The target is cystatin from Oxyuranus microlepidotus.

Target sequence: IPGGISPRSVTDPDVQKAAEFAVQEYNALSTNAYYYKQLRIVEAQSQVVAGAKYYLTMELMKTKCAKTTGKPKVYKEIQNCELPPKAQQEKLTCHFQVWSRPWLEKMELTKMSCN

Starting binder sequence: NELEEMLEYLLASAREALEELRRKTRSPEEMERGFRKMLEFYRRDFAAHGYDSPEALREFDRRFEEQFERFWRRYR

This is the structural model for those sequences.
Amino acid sequence: IPGGISPRSVTDPDVQKAAEFAVQEYNALSTNAYYYKQLRIVEAQSQVVAGAKYYLTMELMKTKCAKTTGKPKVYKEIQNCELPPKAQQEKLTCHFQVWSRPWLEKMELTKMSCN
Amino acid sequence: NELEEMLEYLLASAREALEELRRKTRSPEEMERGFRKMLEFYRRDFAAHGYDSPEALREFDRRFEEQFERFWRRYR
Repeated sequence: IPGGISPRSVTDPDVQKAAEFAVQEYNALSTNAYYYKQLRIVEAQSQVVAGAKYYLTMELMKTKCAKTTGKPKVYKEIQNCELPPKAQQEKLTCHFQVWSRPWLEKMELTKMSCN
Repeated sequence: NELEEMLEYLLASAREALEELRRKTRSPEEMERGFRKMLEFYRRDFAAHGYDSPEALREFDRRFEEQFERFWRRYR
């Protein structure tokens, strides 16, 4: 059905870019002292809305990288962060909605709900 | 048919996007670059919905280029 929410491959490059943005936004908005990195995209869906809105279910994991007062880490830097030992691992499941309009070089996080 | 319904929906969405793009660009060159990114984005979405045959994609390209040309002429 045109205009409906449709499943998308988690390996789709547009899905991956939306997930990358969602991780960066989560870390920017979160008050946690440490960065959380992407473990995997559990499920992805999209909807055409003058661009596309992506509905992402993702698992994130707390890393050893503490947030500092300097320049925030970008996605690639966050993904390079080491994970703590298993006994200290804190997994988070988040649902994101990301609106993408690449011709405007715009992505916006329109909804975030974790755990 | 489903293909025509999907294509018409995407074209309508693209018309809204073109108006926004025009309001936010300052030159014909910026407008053209934005349109190319828009076309590629909608094309991937169309293909992701299963419309990935050469014939479907050629019709997509024809319709989107035609819509952009008509749109752009109104603003020259």

All structures and outcomes here are computed predictions, not laboratory measurements.

## Round 1

Q: What happens when the binder's first helix takes two edits, serine 13 to glutamate and alanine 17 to valine?

A: The design ranks about the same, so the starting binder remains the current lead. Glu13 keeps serine's hydrogen bond to the backbone of target Ala50 and adds contact with target Val48. Val17, like alanine, rests against target Trp103, while binder Glu20 and Lys24 lose touch with target Leu104.

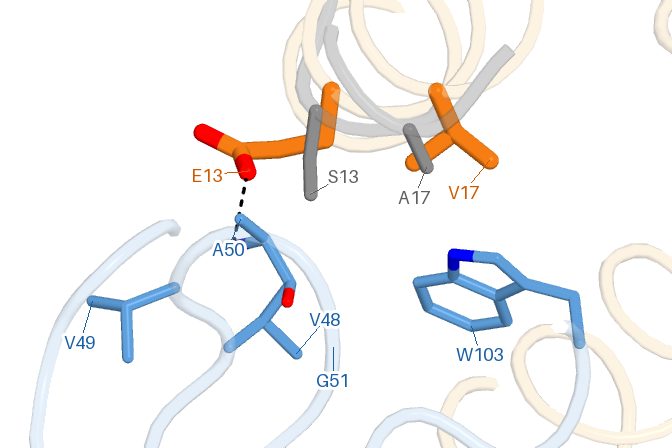
Serine 13 to glutamate and alanine 17 to valine, with old side chains gray, new ones orange, and target residues including Val48, Ala50 and Trp103 blue. Each close-up shows one of several predicted models, with close polar atoms joined by dashes; the text goes by what most predictions agree on, which may be fewer bonds.

## Round 2

Q: In the binder's second helix, how does lysine 37 to isoleucine fare?

A: It ranks better and becomes the current lead. Lysine touches target Trp103 and forms a salt bridge with target Glu105. Isoleucine gives up that bridge but lies against both Pro102 and Trp103 of the target, suggesting that covering these rings matters more than pairing charges here.

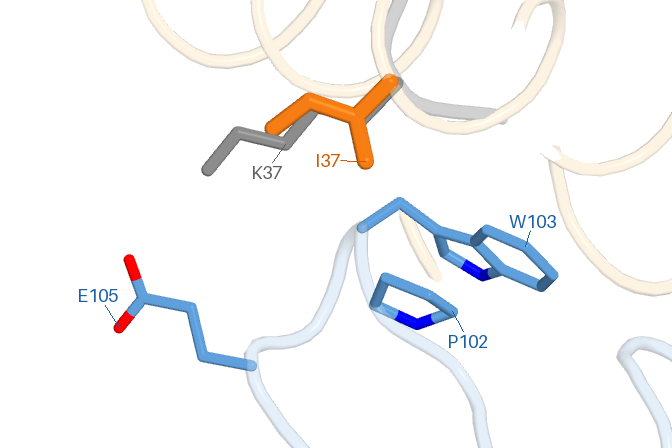
Lysine 37 to isoleucine, beside target Pro102, Trp103 and Glu105.

## Round 3

Q: What about the neighboring edit, methionine 38 to isoleucine?

A: This ranks worse than the current lead. Both side chains touch target Trp103, but binder Phe41 loses contact with target Asp14 and Tyr54. Branched isoleucine may disturb nearby packing that flexible methionine accommodates.

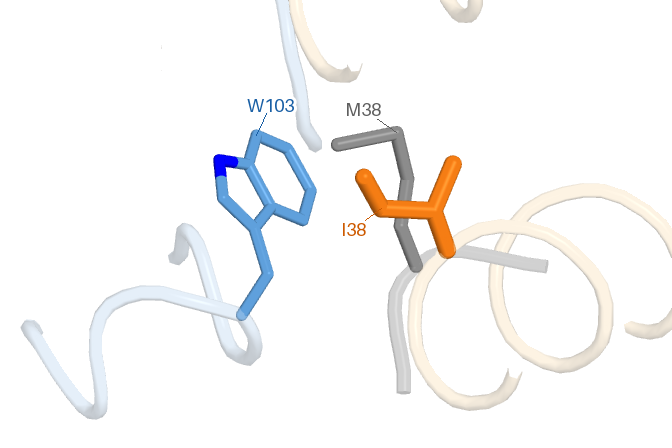
Methionine 38 to isoleucine, beside target Trp103.

## Round 4

Q: Farther along the second helix, what does arginine 44 to methionine do?

A: The design ranks far worse. Arginine forms a salt bridge with target Asp14, whereas uncharged methionine finds no lasting partner. Binder Phe41 also loses target Asp14 and Tyr54, and binder Asp45 loses its bridge to target Arg8, so arginine probably helps seat this whole stretch.

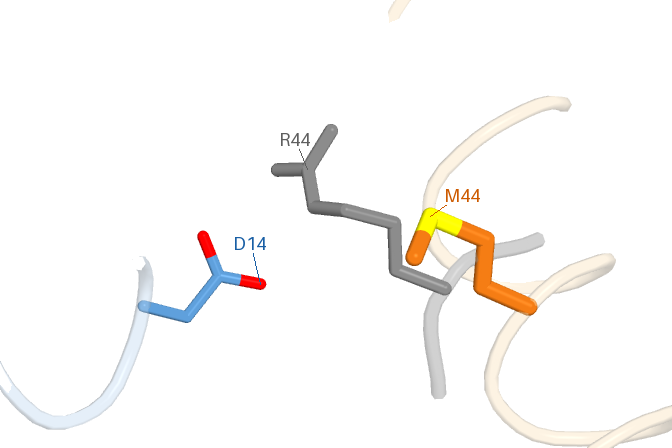
Arginine 44 to methionine, near target Asp14.

## Round 5

Q: How does the binder respond to isoleucine 37 to glutamate with arginine 44 to alanine?

A: It ranks far worse. Glu37 only grazes target Pro102 and Trp103, and Ala44 cannot form a salt bridge with target Asp14. Nonpolar packing and a charge pair disappear together, so their costs cannot be separated.

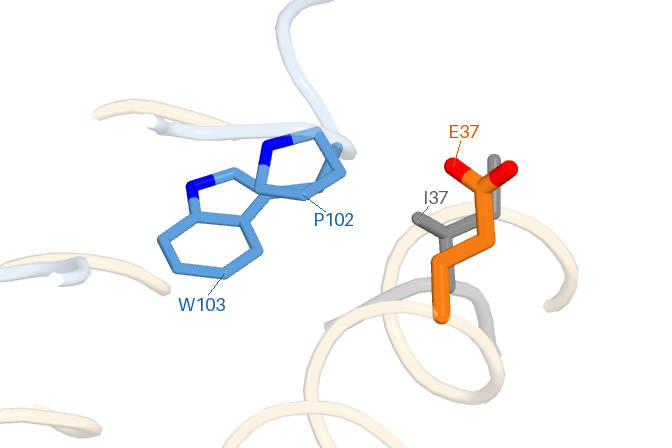
Isoleucine 37 to glutamate, near target Pro102 and Trp103.

## Round 6

Q: What follows from one edit in each helix, tyrosine 9 to threonine and isoleucine 37 to proline?

A: The pair ranks worse. Tyrosine touches target Pro2, Gly3 and Val48 and hydrogen bonds to the Val48 backbone, while threonine reaches only Pro2. Binder Pro37 keeps target Trp103 but loses target Pro102. Proline may also strain the helix, though neither edit is tested alone.

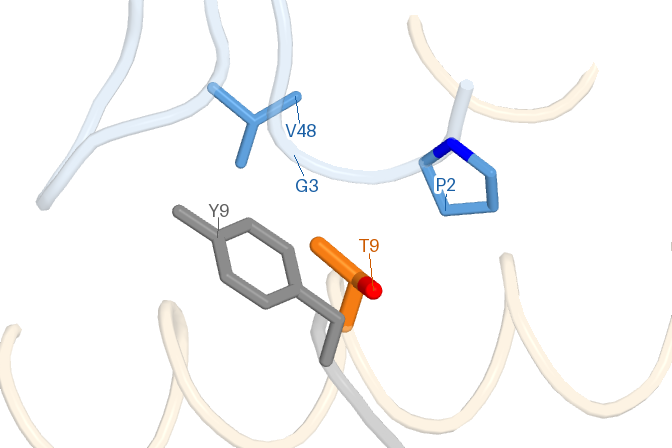
Tyrosine 9 to threonine, near target Pro2, Gly3 and Val48.

## Round 7

Q: Where does tyrosine 42 to alanine, in the second helix, leave the design?

A: It ranks far worse than the current lead. Tyrosine hydrogen bonds to the backbone of target Gly51 and leans on target Trp103. Alanine does neither, and probably leaves a gap between these two target loops.

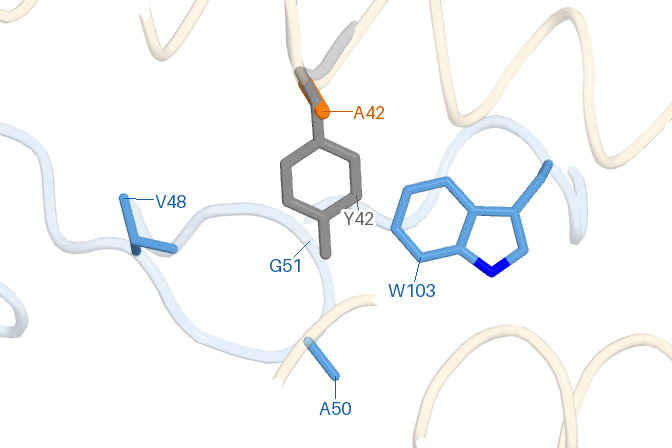
Tyrosine 42 to alanine, with target Val48, Ala50, Gly51 and Trp103.

## Round 8

Q: What if tyrosine 9 to threonine comes with aspartate 45 to methionine?

A: This combination ranks better, and both edits enter the current lead. Thr9 touches target Pro2 and Val48 without tyrosine's hydrogen bond. In the second helix, Met45 trades a salt bridge with target Arg8 for contact with target Val48 and Ala52. That nonpolar patch plausibly suits methionine, but the gain belongs to the pair.

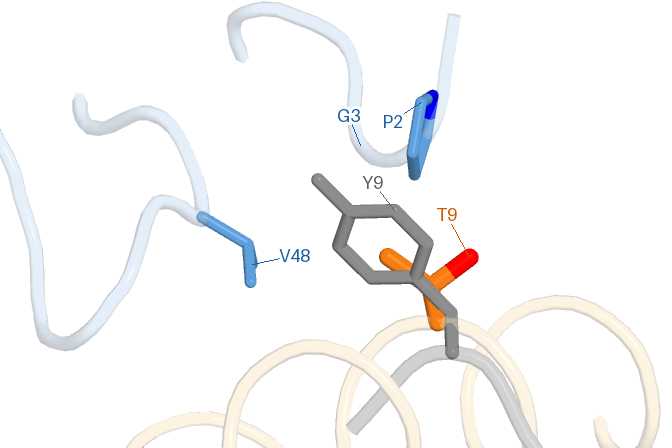
Tyrosine 9 to threonine, beside target Pro2, Gly3 and Val48.

## Round 9

Q: How do serine 13 to isoleucine and phenylalanine 41 to isoleucine fare?

A: Together they rank worse. Ile13 touches target Val48 and Val49 but lacks the hydrogen bond that serine now makes to the Val49 backbone. Phe41 spans target Asp14, Gly51, Ala52, Tyr54, Pro102 and Trp103, while isoleucine keeps only Pro102 and Trp103. Losing the broad ring is a likely cause, though not an isolated one.

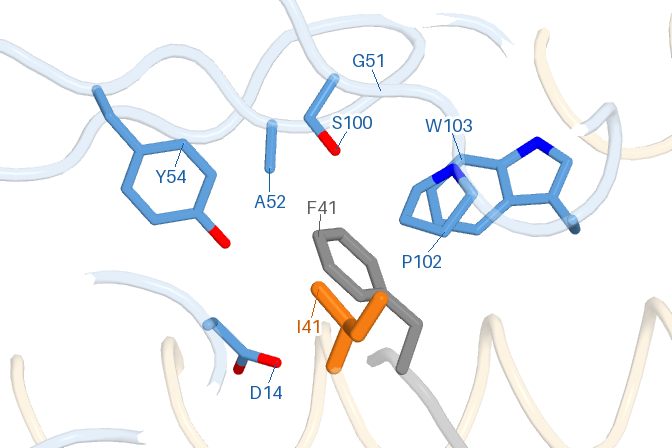
Phenylalanine 41 to isoleucine, among target residues including Asp14, Tyr54, Pro102 and Trp103.

## Round 10

Q: At the end of the second helix, what does histidine 49 to glutamine change?

A: The ranking is essentially level, and histidine stays. Glutamine makes less packing contact with target Ser6 but preserves the hydrogen bond to it, which may be enough here.

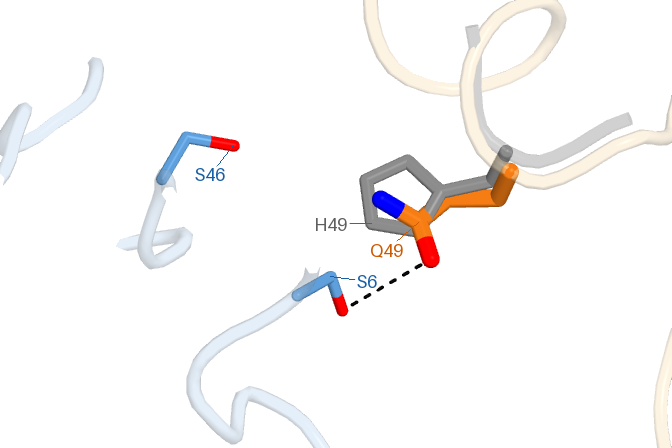
Histidine 49 to glutamine, near target Ser6 and Ser46.

## Round 11

Q: In the first helix, what comes of methionine 6 to phenylalanine and serine 13 to alanine?

A: The design ranks better and takes over as the current lead. Phe6 reaches target Val48, where methionine has no stable contact. Ala13 rests against target Val49 instead of hydrogen bonding to its backbone, and binder Tyr42 gains packing against target Gly51. A snugger nonpolar fit around this loop may explain their joint effect.

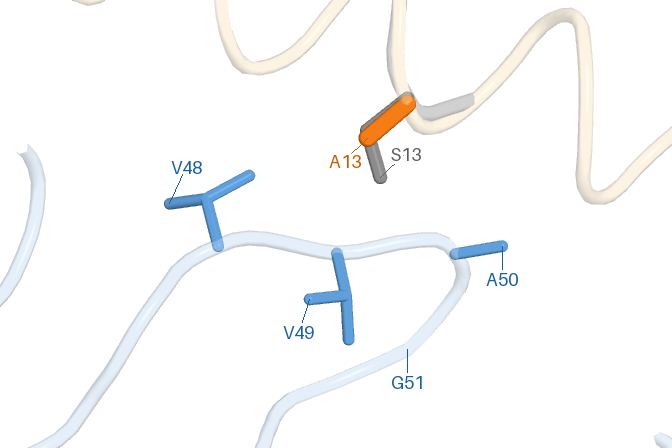
Serine 13 to alanine, beside target Val48, Val49, Ala50 and Gly51.

## Round 12

Q: How does the binder take glutamate 20 to aspartate with methionine 38 to glutamate?

A: The result ranks worse. In the first helix, Glu20 forms a salt bridge with target Arg101 and touches target Leu104, but shorter aspartate hardly reaches either. Glu38 still meets target Trp103, though it puts a charge beside the ring. Either edit could be responsible.

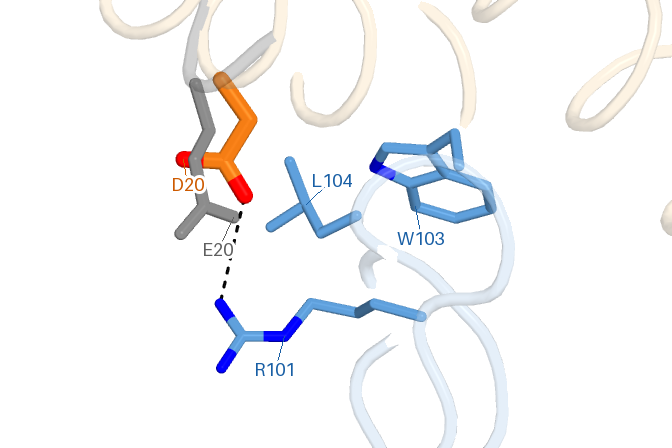
Glutamate 20 to aspartate, near target Arg101, Trp103 and Leu104.

## Round 13

Q: What is the effect of tyrosine 42 to leucine with arginine 44 to tyrosine?

A: This design ranks far worse. Leu42 loses the hydrogen bonds to the backbone of target Val49 and Gly51, along with contact with target Trp103. Tyr44 hydrogen bonds to target Asp14 but offers no positive charge. Both losses echo the earlier single edits at these positions.

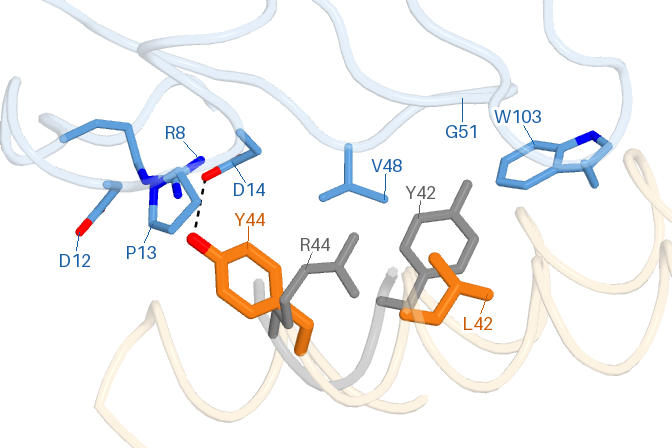
Tyrosine 42 to leucine and arginine 44 to tyrosine, with target residues including Asp14, Val48, Gly51 and Trp103.

## Round 14

Q: What about glutamate 16 to asparagine plus methionine 38 to glutamine?

A: They rank worse than the current lead. In the first helix, Asn16 loses glutamate's faint contact with target Ala50, while Gln38 still touches target Trp103. The contacts offer no clear explanation, although a polar amide may suit that ring less than methionine does.

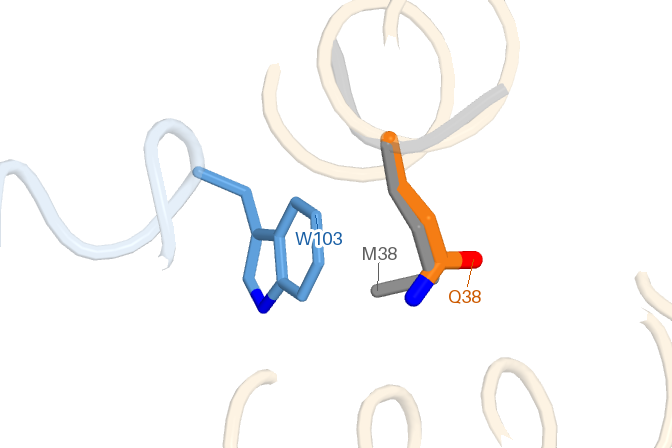
Methionine 38 to glutamine, beside target Trp103.

## Round 15

Q: How does threonine 9 to isoleucine compare with the current lead?

A: The two rank about equally, so threonine stays. Both side chains touch target Val48, and the more hydrophobic isoleucine finds no new partner.

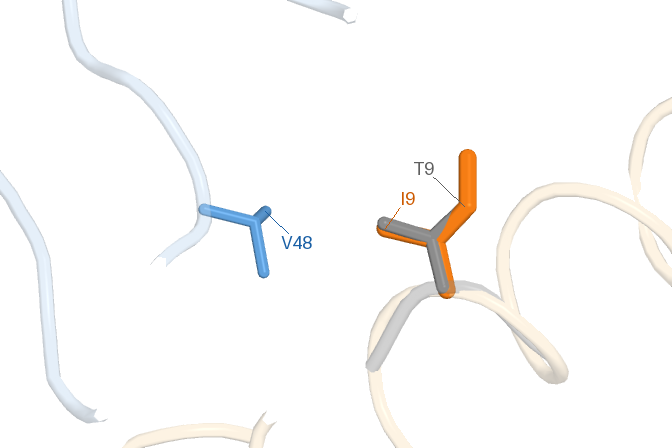
Threonine 9 to isoleucine, beside target Val48.

## Round 16

Q: In the second helix, what do tyrosine 42 to phenylalanine and alanine 48 to threonine do?

A: The edited binder ranks worse. Phe42 still lies against target Gly51 and Trp103 but, lacking a hydroxyl, cannot hydrogen bond to the target backbone. Binder position 48 only brushes target Arg8 and Asp12 either way, so the missing hydroxyl is the likelier cause, though the pair cannot prove it.

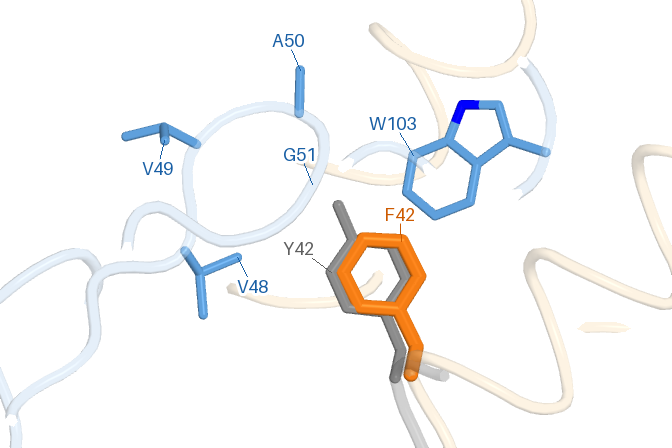
Tyrosine 42 to phenylalanine, with target residues including Val49, Gly51 and Trp103.

## Round 17

Q: What does threonine 9 to leucine bring?

A: The ranking barely moves, and the edit is not kept. Leucine retains contact with target Val48 and adds target Pro2, a sign that an extra contact need not improve a design.

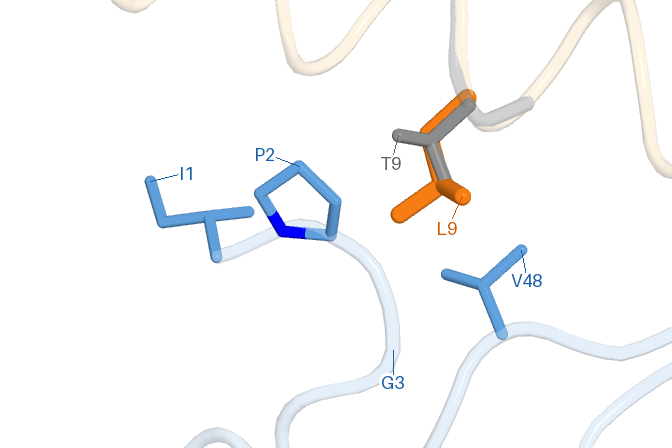
Threonine 9 to leucine, near target Ile1, Pro2, Gly3 and Val48.

## What the predictions favor

The best design overall is: NELEEFLETLLAAAREALEELRRKTRSPEEMERGFRIMLEFYRRMFAAHGYDSPEALREFDRRFEEQFERFWRRYR

It carries methionine 6 to phenylalanine, tyrosine 9 to threonine, serine 13 to alanine, lysine 37 to isoleucine and aspartate 45 to methionine. It ranks far better than the start, and its interface is predicted with confidence.

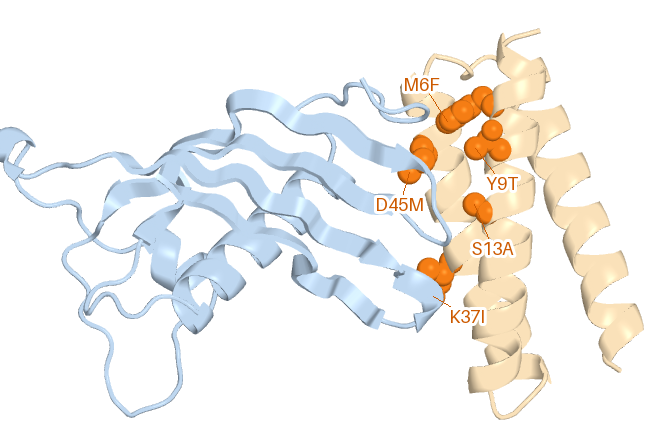
The whole final complex, with the target pale blue, the binder pale orange and side chains that differ from the start as orange spheres.

The predictions favor a binder that surrounds target Trp103 with nonpolar and aromatic side chains: isoleucine at 37, flexible methionine at 38, a broad phenylalanine ring at 41, and tyrosine at 42, whose hydroxyl also reaches the backbone of target Val49 and Gly51. Around this core they favor long charged side chains, with binder Arg44 facing target Asp14 and, less certainly, binder Glu20 facing target Arg101.

Against target Val48 and Val49, the favored surface is largely nonpolar, with binder Phe6, Leu10 and small Ala13. Binder position 9 accepts threonine, isoleucine or leucine, and position 49 accepts histidine or glutamine as a partner for target Ser6. Binder Met45 arrives in a favorable pair but has no steady target contact in the final model, so its role is uncertain.

The predictions argue most strongly against removing the binder's positive charge at 44 or its tyrosine at 42, and also against isoleucine at 38. Paired edits suggest avoiding glutamate or proline at 37, polar residues at 38, and smaller side chains at 20 and 41.